User: The target is a SpaA-like prealbumin fold domain-containing protein from Clostridium: MNDTFSEVDSQSTDNANGEIIVTSVLGSGENELLQGVKINLYKINGLSPVLIESKITDEEGKVIFGGIENGCYRIIEIIDKRYFEKPKYTKWNEITIDDANKKQNLVVINKIKKLAAQNEHRI

The starting design is a 71-residue minibinder: MSEAEEERQLRRLIRELREIFARNPGASAETLRPYLYKLLARAASEEVQRRLYRVFRVLFREHEARKRAAQ

This is the structural model for those sequences.
């Protein structure tokens, strides 16, 4: 039996210390924090993305994904498409976690679809 | 829409929002959010949307406090 620890244990534990913070907001230049929106975290490895976690934004409009291994990730916000335009991810919705970039922040901007188009009954 | 027309609209939407809470005293956030989104979609501007959403957050906090006190 090998009672001596080697490098393997530190590899698996140390690599899972990344953090991704997602803030969802309603609107425009004066953004309101958008609570109750679902945020999915996928891992990307050149194959089909794999869902890692799914969380709901809190009262501060935030989701925190902790214990993230080094790698490439994609953030997808799930919001009611009947009322909202496609989410806009500031800069990019793909995130790299590595030894130099253990903490990453992303803001997702949500706009309500133009109501004037919905209220027009004429073509 | 003028600012005066937007202010009148906001007052109507807030009244509707208060009625939704009054008619659904035990409702969860998941139940209430679709009603909110319908009202936000009727707003004439982002300013009306922002102000209505701020009111919703206040009303929802009060709603949750009432639920907690009743349970």
């Amino acid at each position: 039996m090998n009672d001596t620890f080697s490098e393997v244990d530190s590899q698996s534990t140390d690599n899972a210390n990344g953090e991704i913070i997602v803030t969802s907001v309603l609107g425009s230049g004066e953004n309101e924090l958008l609570q109750g929106v679902k945020i999915n975290l996928y891992k990307i490895n050149g194959l089909s993305p794999v869902l890692i976690e799914s969380k709901i934004t809190d009262e501060e409009g935030k989701v925190i994904f902790g214990g993230i291994e080094n790698g490439c990730y994609r953030i997808i916000e799930i919001i009611d498409k009947r009322y909202f335009e496609k989410p806009k991810y500031t800069k990019w919705n793909e995130i790299t976690i590595d030894d130099a970039n253990k903490k990453q922040n992303l803001v997702v901007i949500n706009k309500i679809k133009k109501l004037a188009a919905q209220n027009e009954h004429r073509i | 829409m003028s600012e005066a027309e937007e202010e009148r609209q906001l007052r109507r939407l807030i009244r509707e929002l208060r009625e939704i809470f009054a008619r659904n005293p035990g409702a969860s956030a998941e139940t209430l959010r679709p009603y909110l989104y319908k009202l936000l979609a009727r707003a004439a501007s982002e300013e009306v949307q922002r102000r209505l959403y701020r009111v919703f957050r206040v009303l929802f906090r009060e709603h949750e406090a009432r639920k907690r006190a009743a349970q």

Where do they meet?

Model: The binder's second helix lies against target Tyr83, Phe84 and Ile112. Its third helix covers target Leu26 and an acidic loop bearing Glu30 and Glu32. All structures and outcomes here are computed by structure prediction rather than measured.

User: The first candidate is p.Lys38Ile/p.Ala41Phe/p.Glu46Leu/p.Tyr53Leu. Binder Lys38 rests on target Tyr83, and Ala41 grazes Tyr83, Ile112 and Leu115. Glu46 bonds to target Ser28 and Lys111, while Tyr53 covers Leu26, Glu32 and Leu34 and hydrogen-bonds to the backbone. How does it compare with the start?

Model: It probably underperforms by far, and no reliable pose emerges. Several polar contacts are removed together, so no single swap can be blamed.

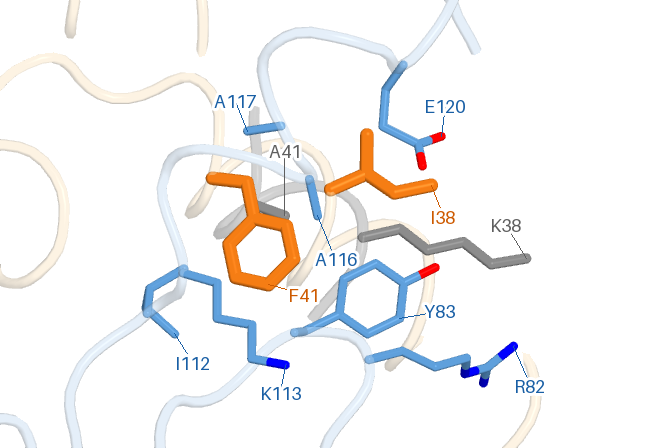
Swaps p.Ala41Phe and p.Lys38Ile near target Tyr83 and Ile112, with old side chains gray, new ones orange and target residues blue. Throughout, dashed lines are the polar contacts of just the one model drawn; some don't hold up in repeat predictions, and the text doesn't count them.

User: Would p.Arg33Met/p.Ala41Ser/p.Glu46Ser/p.Arg50Phe leave binding unaffected? Besides positions 41 and 46, it changes binder Arg33, against target Gly36, and Arg50, which touches Glu32 and pairs with Glu30.

Model: No, predicted binding drops. The pose shifts: Phe50 lies on target Leu26, Gly27, Glu30 and Glu32, and Ser41 on Tyr83, but Met33 makes little contact and Ser46 none that persists. Losing two salt bridges may outweigh the new contacts.

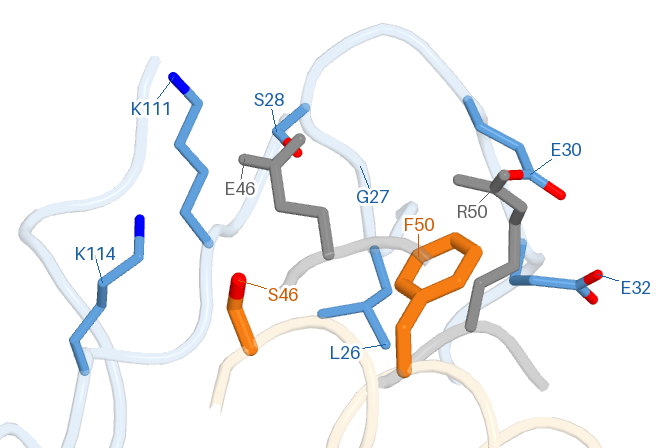
Swaps p.Arg50Phe and p.Glu46Ser near target Ser28, Glu30, Glu32 and Lys111.

User: Does p.Lys38Ile alone, where the lysine leans on target Tyr83, strengthen or weaken the complex?

Model: It weakens the modelled complex. Ile38 still meets Tyr83, but binder Glu46 loses its salt bridge to target Lys111. A stiff, branched side chain may seat the helix differently.

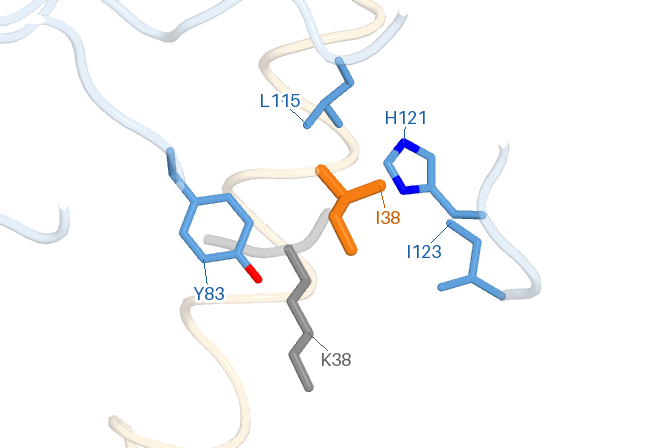
Swap p.Lys38Ile beside target Tyr83 and Leu115.

User: Binder Tyr53 sits on target Leu26, Glu32 and Leu34, hydrogen-bonding to the backbone of Leu33 and Gln35. Does p.Tyr53Phe compromise binding?

Model: Yes, according to the prediction. The ring keeps its neighbors and also touches Leu33, but both hydrogen bonds vanish. The hydroxyl probably anchors it to the target's main chain.

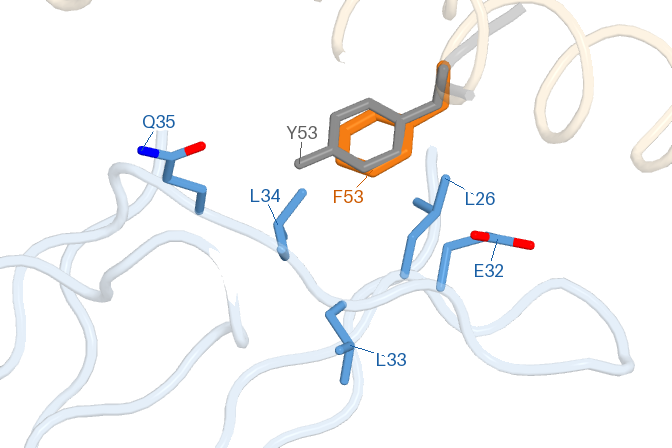
Swap p.Tyr53Phe among target Leu26, Glu32, Leu33, Leu34 and Gln35.

User: Is p.Tyr37Phe a gain-of-affinity swap? That binder tyrosine nestles against target Tyr83 and Phe84.

Model: No, predicted affinity falls sharply, and the binder has no dependable placement. Only a hydroxyl is removed, and the tyrosine's ring contacts don't explain so large an effect.

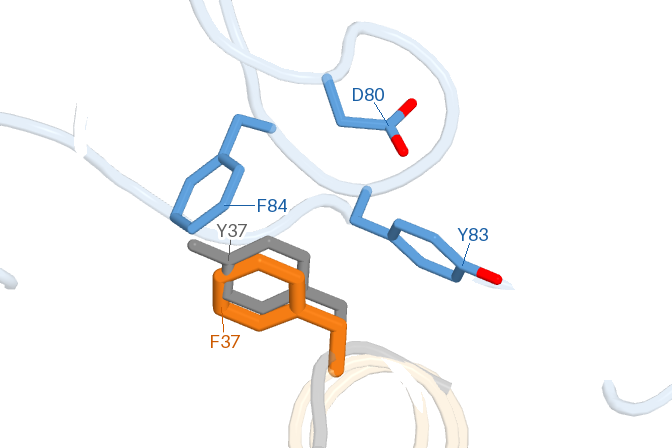
Swap p.Tyr37Phe near target Asp80, Tyr83 and Phe84.

User: What is the expected outcome of p.Leu40Gln, where the binder's leucine meets target Ile112?

Model: Probably much diminished binding, without a convincing pose. Burying a polar amide against isoleucine likely costs its hydrogen bonds to water and offers none in return.

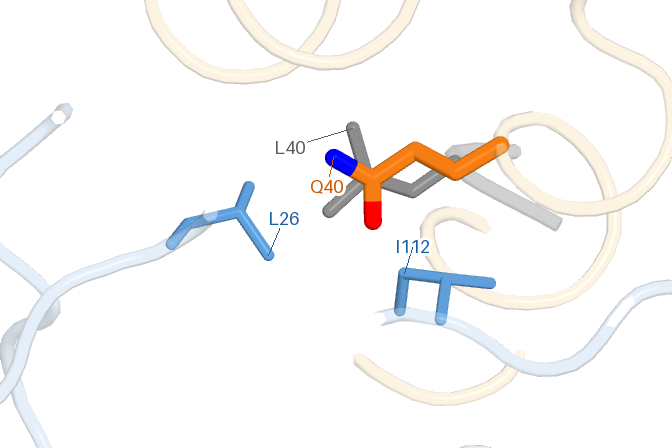
Swap p.Leu40Gln beside target Leu26 and Ile112.

User: How does p.Tyr53Lys compare with the start? It replaces the binder ring lying between target Leu26, Glu32 and Leu34.

Model: It probably performs far worse, and the prediction settles on no clear complex. Lysine could in principle pair with Glu32, but it lacks the flat surface that seems to suit the two leucines.

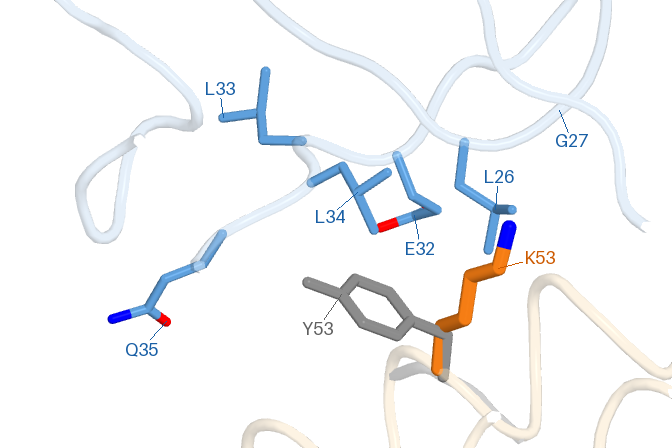
Swap p.Tyr53Lys, laid onto the earlier design's pose, near target Leu26, Glu32 and Leu34.

User: Binder Arg54 lies along target Glu32 and forms a salt bridge with it. Is binding indifferent to p.Arg54Glu?

Model: No, it is predicted to drop steeply, leaving no trustworthy pose. Reversing the charge beside an acidic loop presumably turns attraction into repulsion.

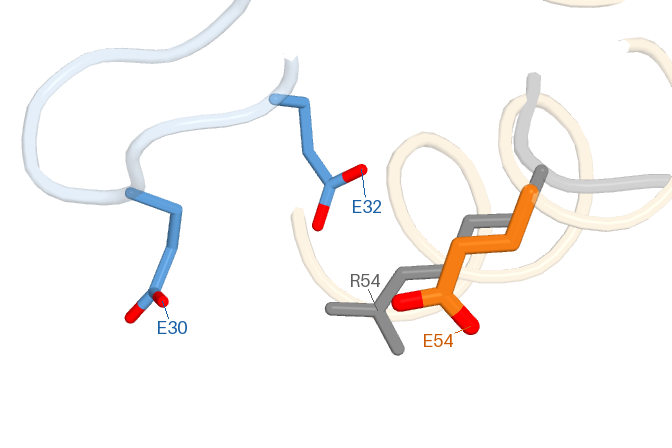
Swap p.Arg54Glu near target Glu30 and Glu32.

User: Binder Ala41 only brushes target Tyr83, Ile112 and Leu115. Does p.Ala41Met strengthen or weaken the complex?

Model: It strengthens the predicted complex, and this becomes the working design. Met41 presses against all three residues. Its long, flexible, nonpolar side chain probably fills space that alanine leaves empty.

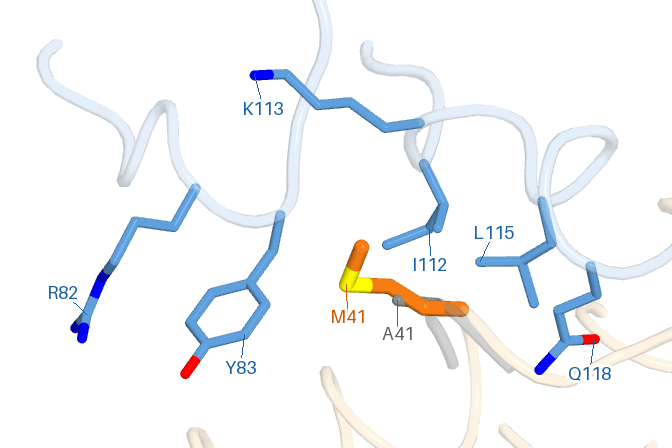
Swap p.Ala41Met among target Tyr83, Ile112 and Leu115.

User: Does p.Gln49Asn compromise binding relative to the working design? The binder's glutamine rests on target Ile112.

Model: Yes, modelled binding suffers. Asn49 only skims Ile112 and Lys114, and binder Arg54 stops packing against Glu32. New contacts appear, including binder Ala43's backbone with target Lys114 and Arg57 with Glu32, but apparently don't compensate.

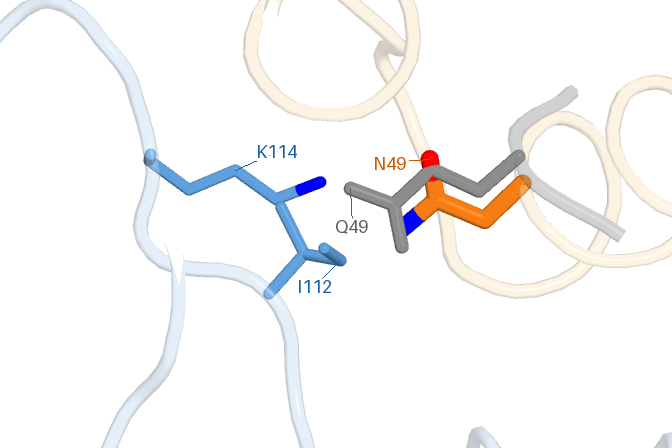
Swap p.Gln49Asn near target Ile112 and Lys114.

User: Does p.Leu40Tyr/p.Met41Leu/p.Arg42Gly/p.Glu47Asp gain affinity? Binder Leu40 touches target Ile112, Met41 touches Tyr83, Ile112 and Leu115, Arg42 touches Leu115, and Glu47 has no regular partner.

Model: No, computed affinity is greatly reduced, with no credible pose. Tyrosine might crowd Ile112 and glycine might loosen the helix, but these effects can't be separated.

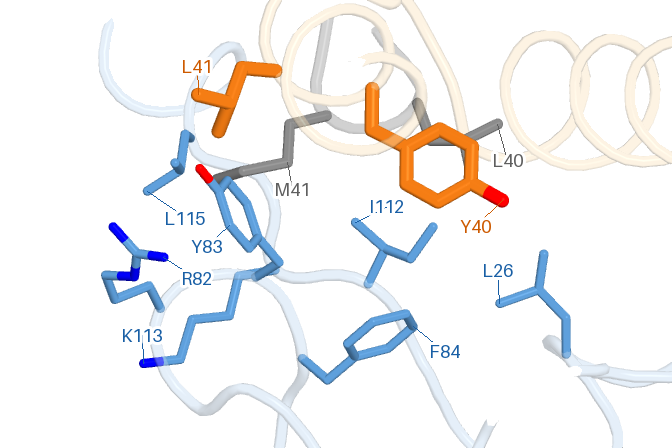
Swaps p.Met41Leu and p.Leu40Tyr near target Leu26, Tyr83, Ile112 and Leu115.

User: Binder Arg57 hydrogen-bonds to the backbone of target Glu59. What should we expect from p.Arg57Tyr?

Model: Probably improved binding, so the swap joins Met41 in the working design. Tyr57 lies against target Gln35, while binder Arg33 loses a hydrogen bond to that residue's backbone. A broad ring may offer steadier contact than a mobile arginine.

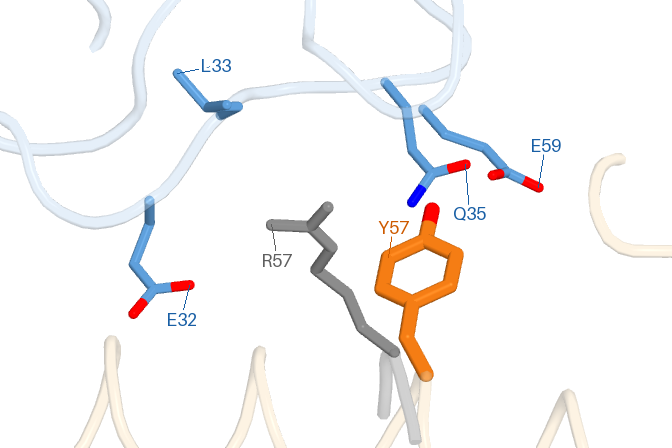
Swap p.Arg57Tyr near target Gln35 and Glu59.

User: How does p.Met41Lys/p.Gln49Phe/p.Tyr53Trp/p.Arg54Lys measure up? Binder Met41 contacts target Tyr83, Ile112, Lys113 and Leu115, and Gln49 contacts Ile112. Tyr53 bonds to the backbone of Leu33 and Gln35, and Arg54 pairs with Glu32.

Model: It probably falls far short of the working design, and its placement is uncertain. Two larger rings and a charge in a nonpolar patch are all plausible causes.

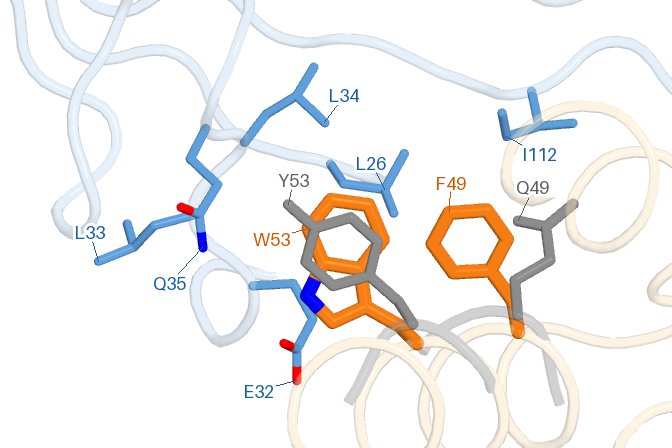
Swaps p.Tyr53Trp and p.Gln49Phe, laid onto the earlier design's pose, near target Leu26, Leu34 and Ile112.

User: Would binding stay the same with p.Leu40Met/p.Glu46Asp/p.Gln49Thr/p.Arg50Ser? Binder Leu40 and Gln49 touch target Ile112, Glu46 hydrogen-bonds to Ser28, and Arg50 lies on Glu32.

Model: No, predicted binding rises, and all four swaps enter the working design. Met40 reaches target Leu26 as well as Ile112. Asp46 and Thr49 rest on Ser28, with Thr49 hydrogen-bonding to Lys114. Ser50 hydrogen-bonds to Ser28 and touches Glu30 and Glu32.

The backbone of binder Met40 and Ala43 also bonds to target Lys114, and that of Met41 to Leu115, though Arg42 leaves Leu115. Shorter side chains may let the third helix approach the loop more closely, but the credit belongs to the set.

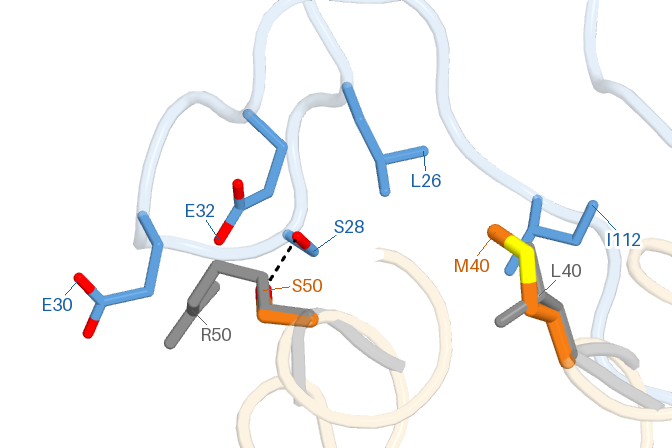
Swaps p.Arg50Ser and p.Leu40Met near target Leu26, Ser28, Glu30, Glu32 and Ile112.

User: Ser45, in a binder loop, hardly reaches target Lys114. Does p.Ser45Thr strengthen or weaken the complex?

Model: Neither, in the prediction, so the working design keeps serine. Thr45 is just as peripheral. Binder Glu47 and Ser50 both ease away from target Glu30, perhaps trading a repulsion against a contact.

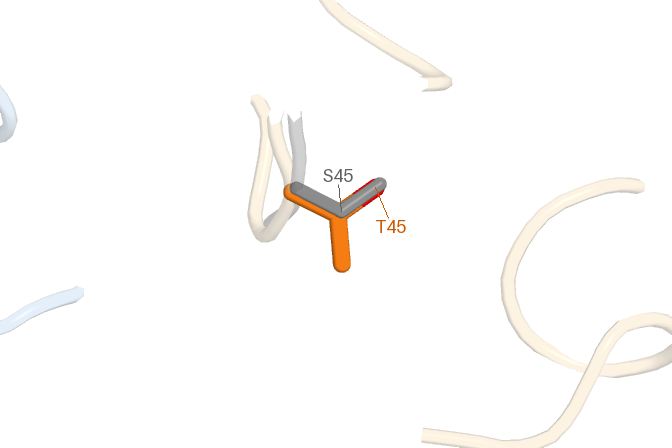
Swap p.Ser45Thr, with no target residue close enough to be drawn.

User: Does p.Tyr37Trp/p.Asp46Glu/p.Thr49Ser/p.Ser50Asp compromise binding? Binder Tyr37 now touches target Tyr83, Phe84 and Ile112. The other three gather around Ser28, with Thr49 also bonding to Lys114.

Model: Yes, severely, as modelled. The binder shifts, putting Trp37 on target Leu34 and Phe84 and pairing Asp50 with Arg82. Glu46 and Ser49 find no lasting partners, and Met40 leaves Leu26. The larger ring, or an added acid facing the acidic loop, could be responsible.

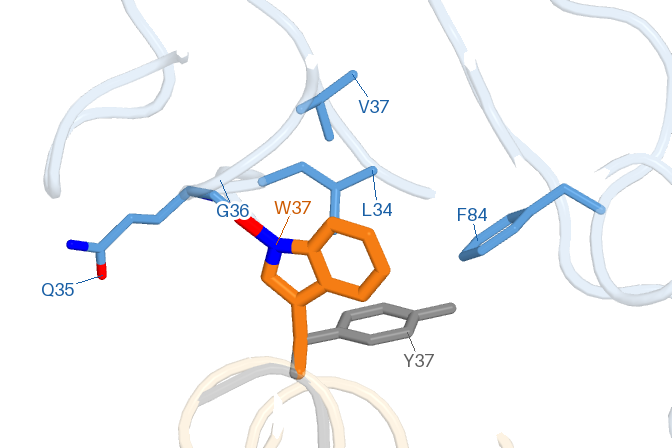
Swap p.Tyr37Trp, with the old binder laid onto the new pose, near target Leu34 and Phe84.

User: Binder Asp46 sits against target Ser28. Does p.Asp46Asn raise affinity?

Model: No, predicted affinity is about the same, and Asp46 stays. Asparagine makes the same contact with nearly the same shape, suggesting that charge matters little here.

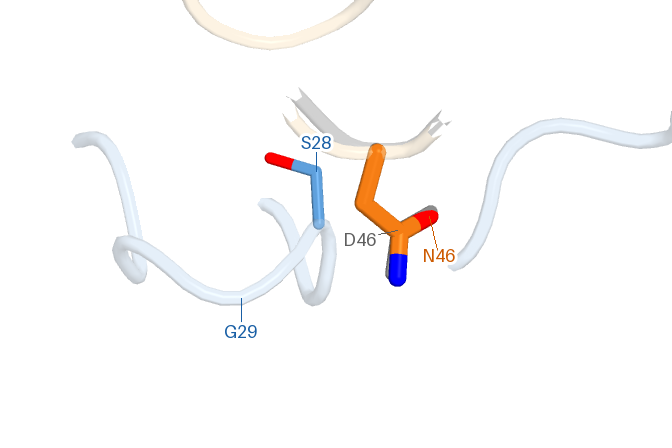
Swap p.Asp46Asn beside target Ser28 and Gly29.

User: What is expected of p.Met41Lys alone? Binder Met41 lies against target Tyr83, Lys113 and Leu115, with a backbone hydrogen bond to Leu115.

Model: Probably diminished binding. Lys41 keeps those contacts, touches Ile112 and bonds to the backbone of Arg82, while binder Ser50 loses touch with Glu30. A positive charge may be costly in a largely nonpolar patch flanked by Arg82 and Lys113.

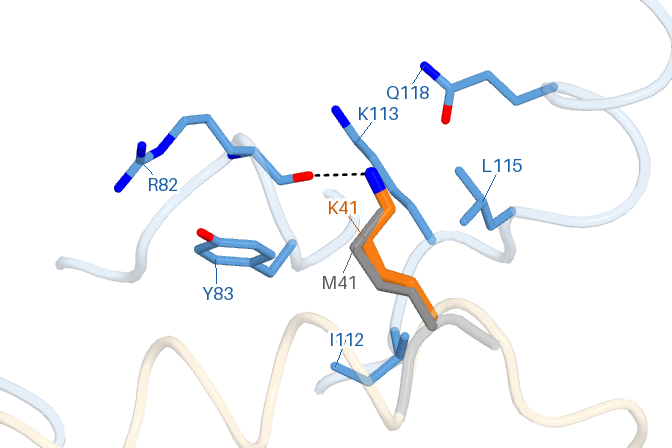
Swap p.Met41Lys among target Arg82, Tyr83, Ile112, Lys113 and Leu115.

User: And how does p.Met41Trp, replacing that same methionine against target Tyr83, Lys113 and Leu115, compare with the working design?

Model: It probably underperforms by a wide margin. Trp41 touches those residues and Ile112, but the backbone bond to Leu115 disappears. So do binder Ala43's bond to Lys114 and Pro34's contact with Tyr83. The bulky ring seems to wedge the partners apart.

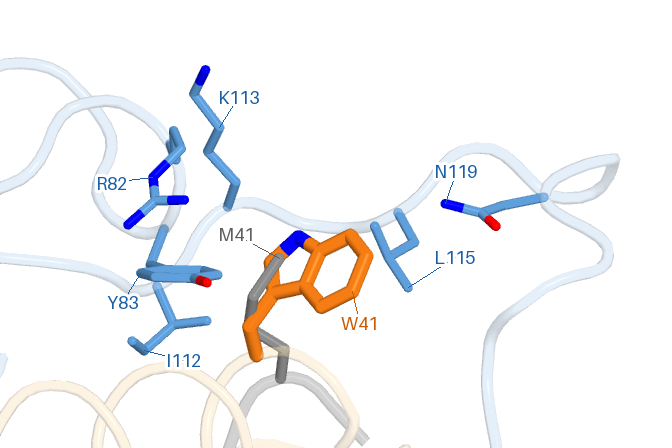
Swap p.Met41Trp among target Tyr83, Ile112, Lys113 and Leu115.

User: Which design is best overall?

Model: The one carrying p.Leu40Met/p.Ala41Met/p.Glu46Asp/p.Gln49Thr/p.Arg50Ser/p.Arg57Tyr, predicted to bind far better than the start, with a confidently modelled interface: MSEAEEERQLRRLIRELREIFARNPGASAETLRPYLYKLMMRAASDEVTSRLYRVFYVLFREHEARKRAAQ

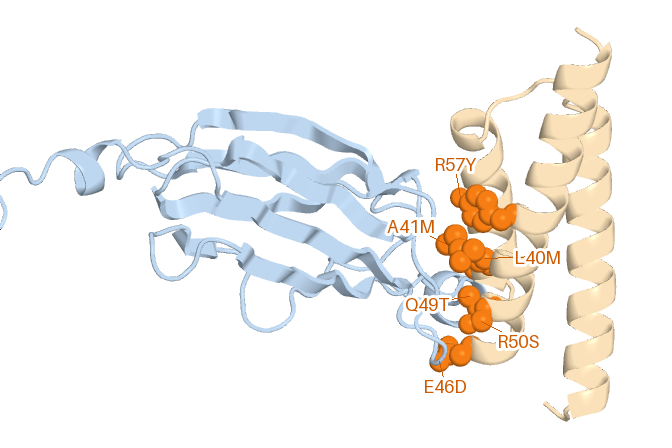
The whole final complex, with the target pale blue, the binder pale orange and side chains that differ from the start as orange spheres.

User: What does this target want from a binder?

Model: On the second helix, the predictions favor tyrosine at 37 and lysine at 38 against target Tyr83, a nonpolar leucine or methionine at 40 against Ile112, and methionine at 41 between Tyr83 and Leu115. The nearby binder backbone should lie close enough to hydrogen-bond to target Lys114 and Leu115.

On the third helix, they favor tyrosine at 53 for both its ring and its hydroxyl, arginine at 54 for target Glu32, and tyrosine at 57 against Gln35. Small polar residues at 46, 49 and 50 suit target Ser28, though that evidence comes from a combined change that includes Met40. Position 45 accepts serine or threonine, and 46 aspartate or asparagine.

The predictions argue against removing the hydroxyl at 37 or 53, and against isoleucine at 38, glutamine at 40, lysine or tryptophan at 41, asparagine at 49, lysine at 53, and a negative charge at 54 facing the acidic loop.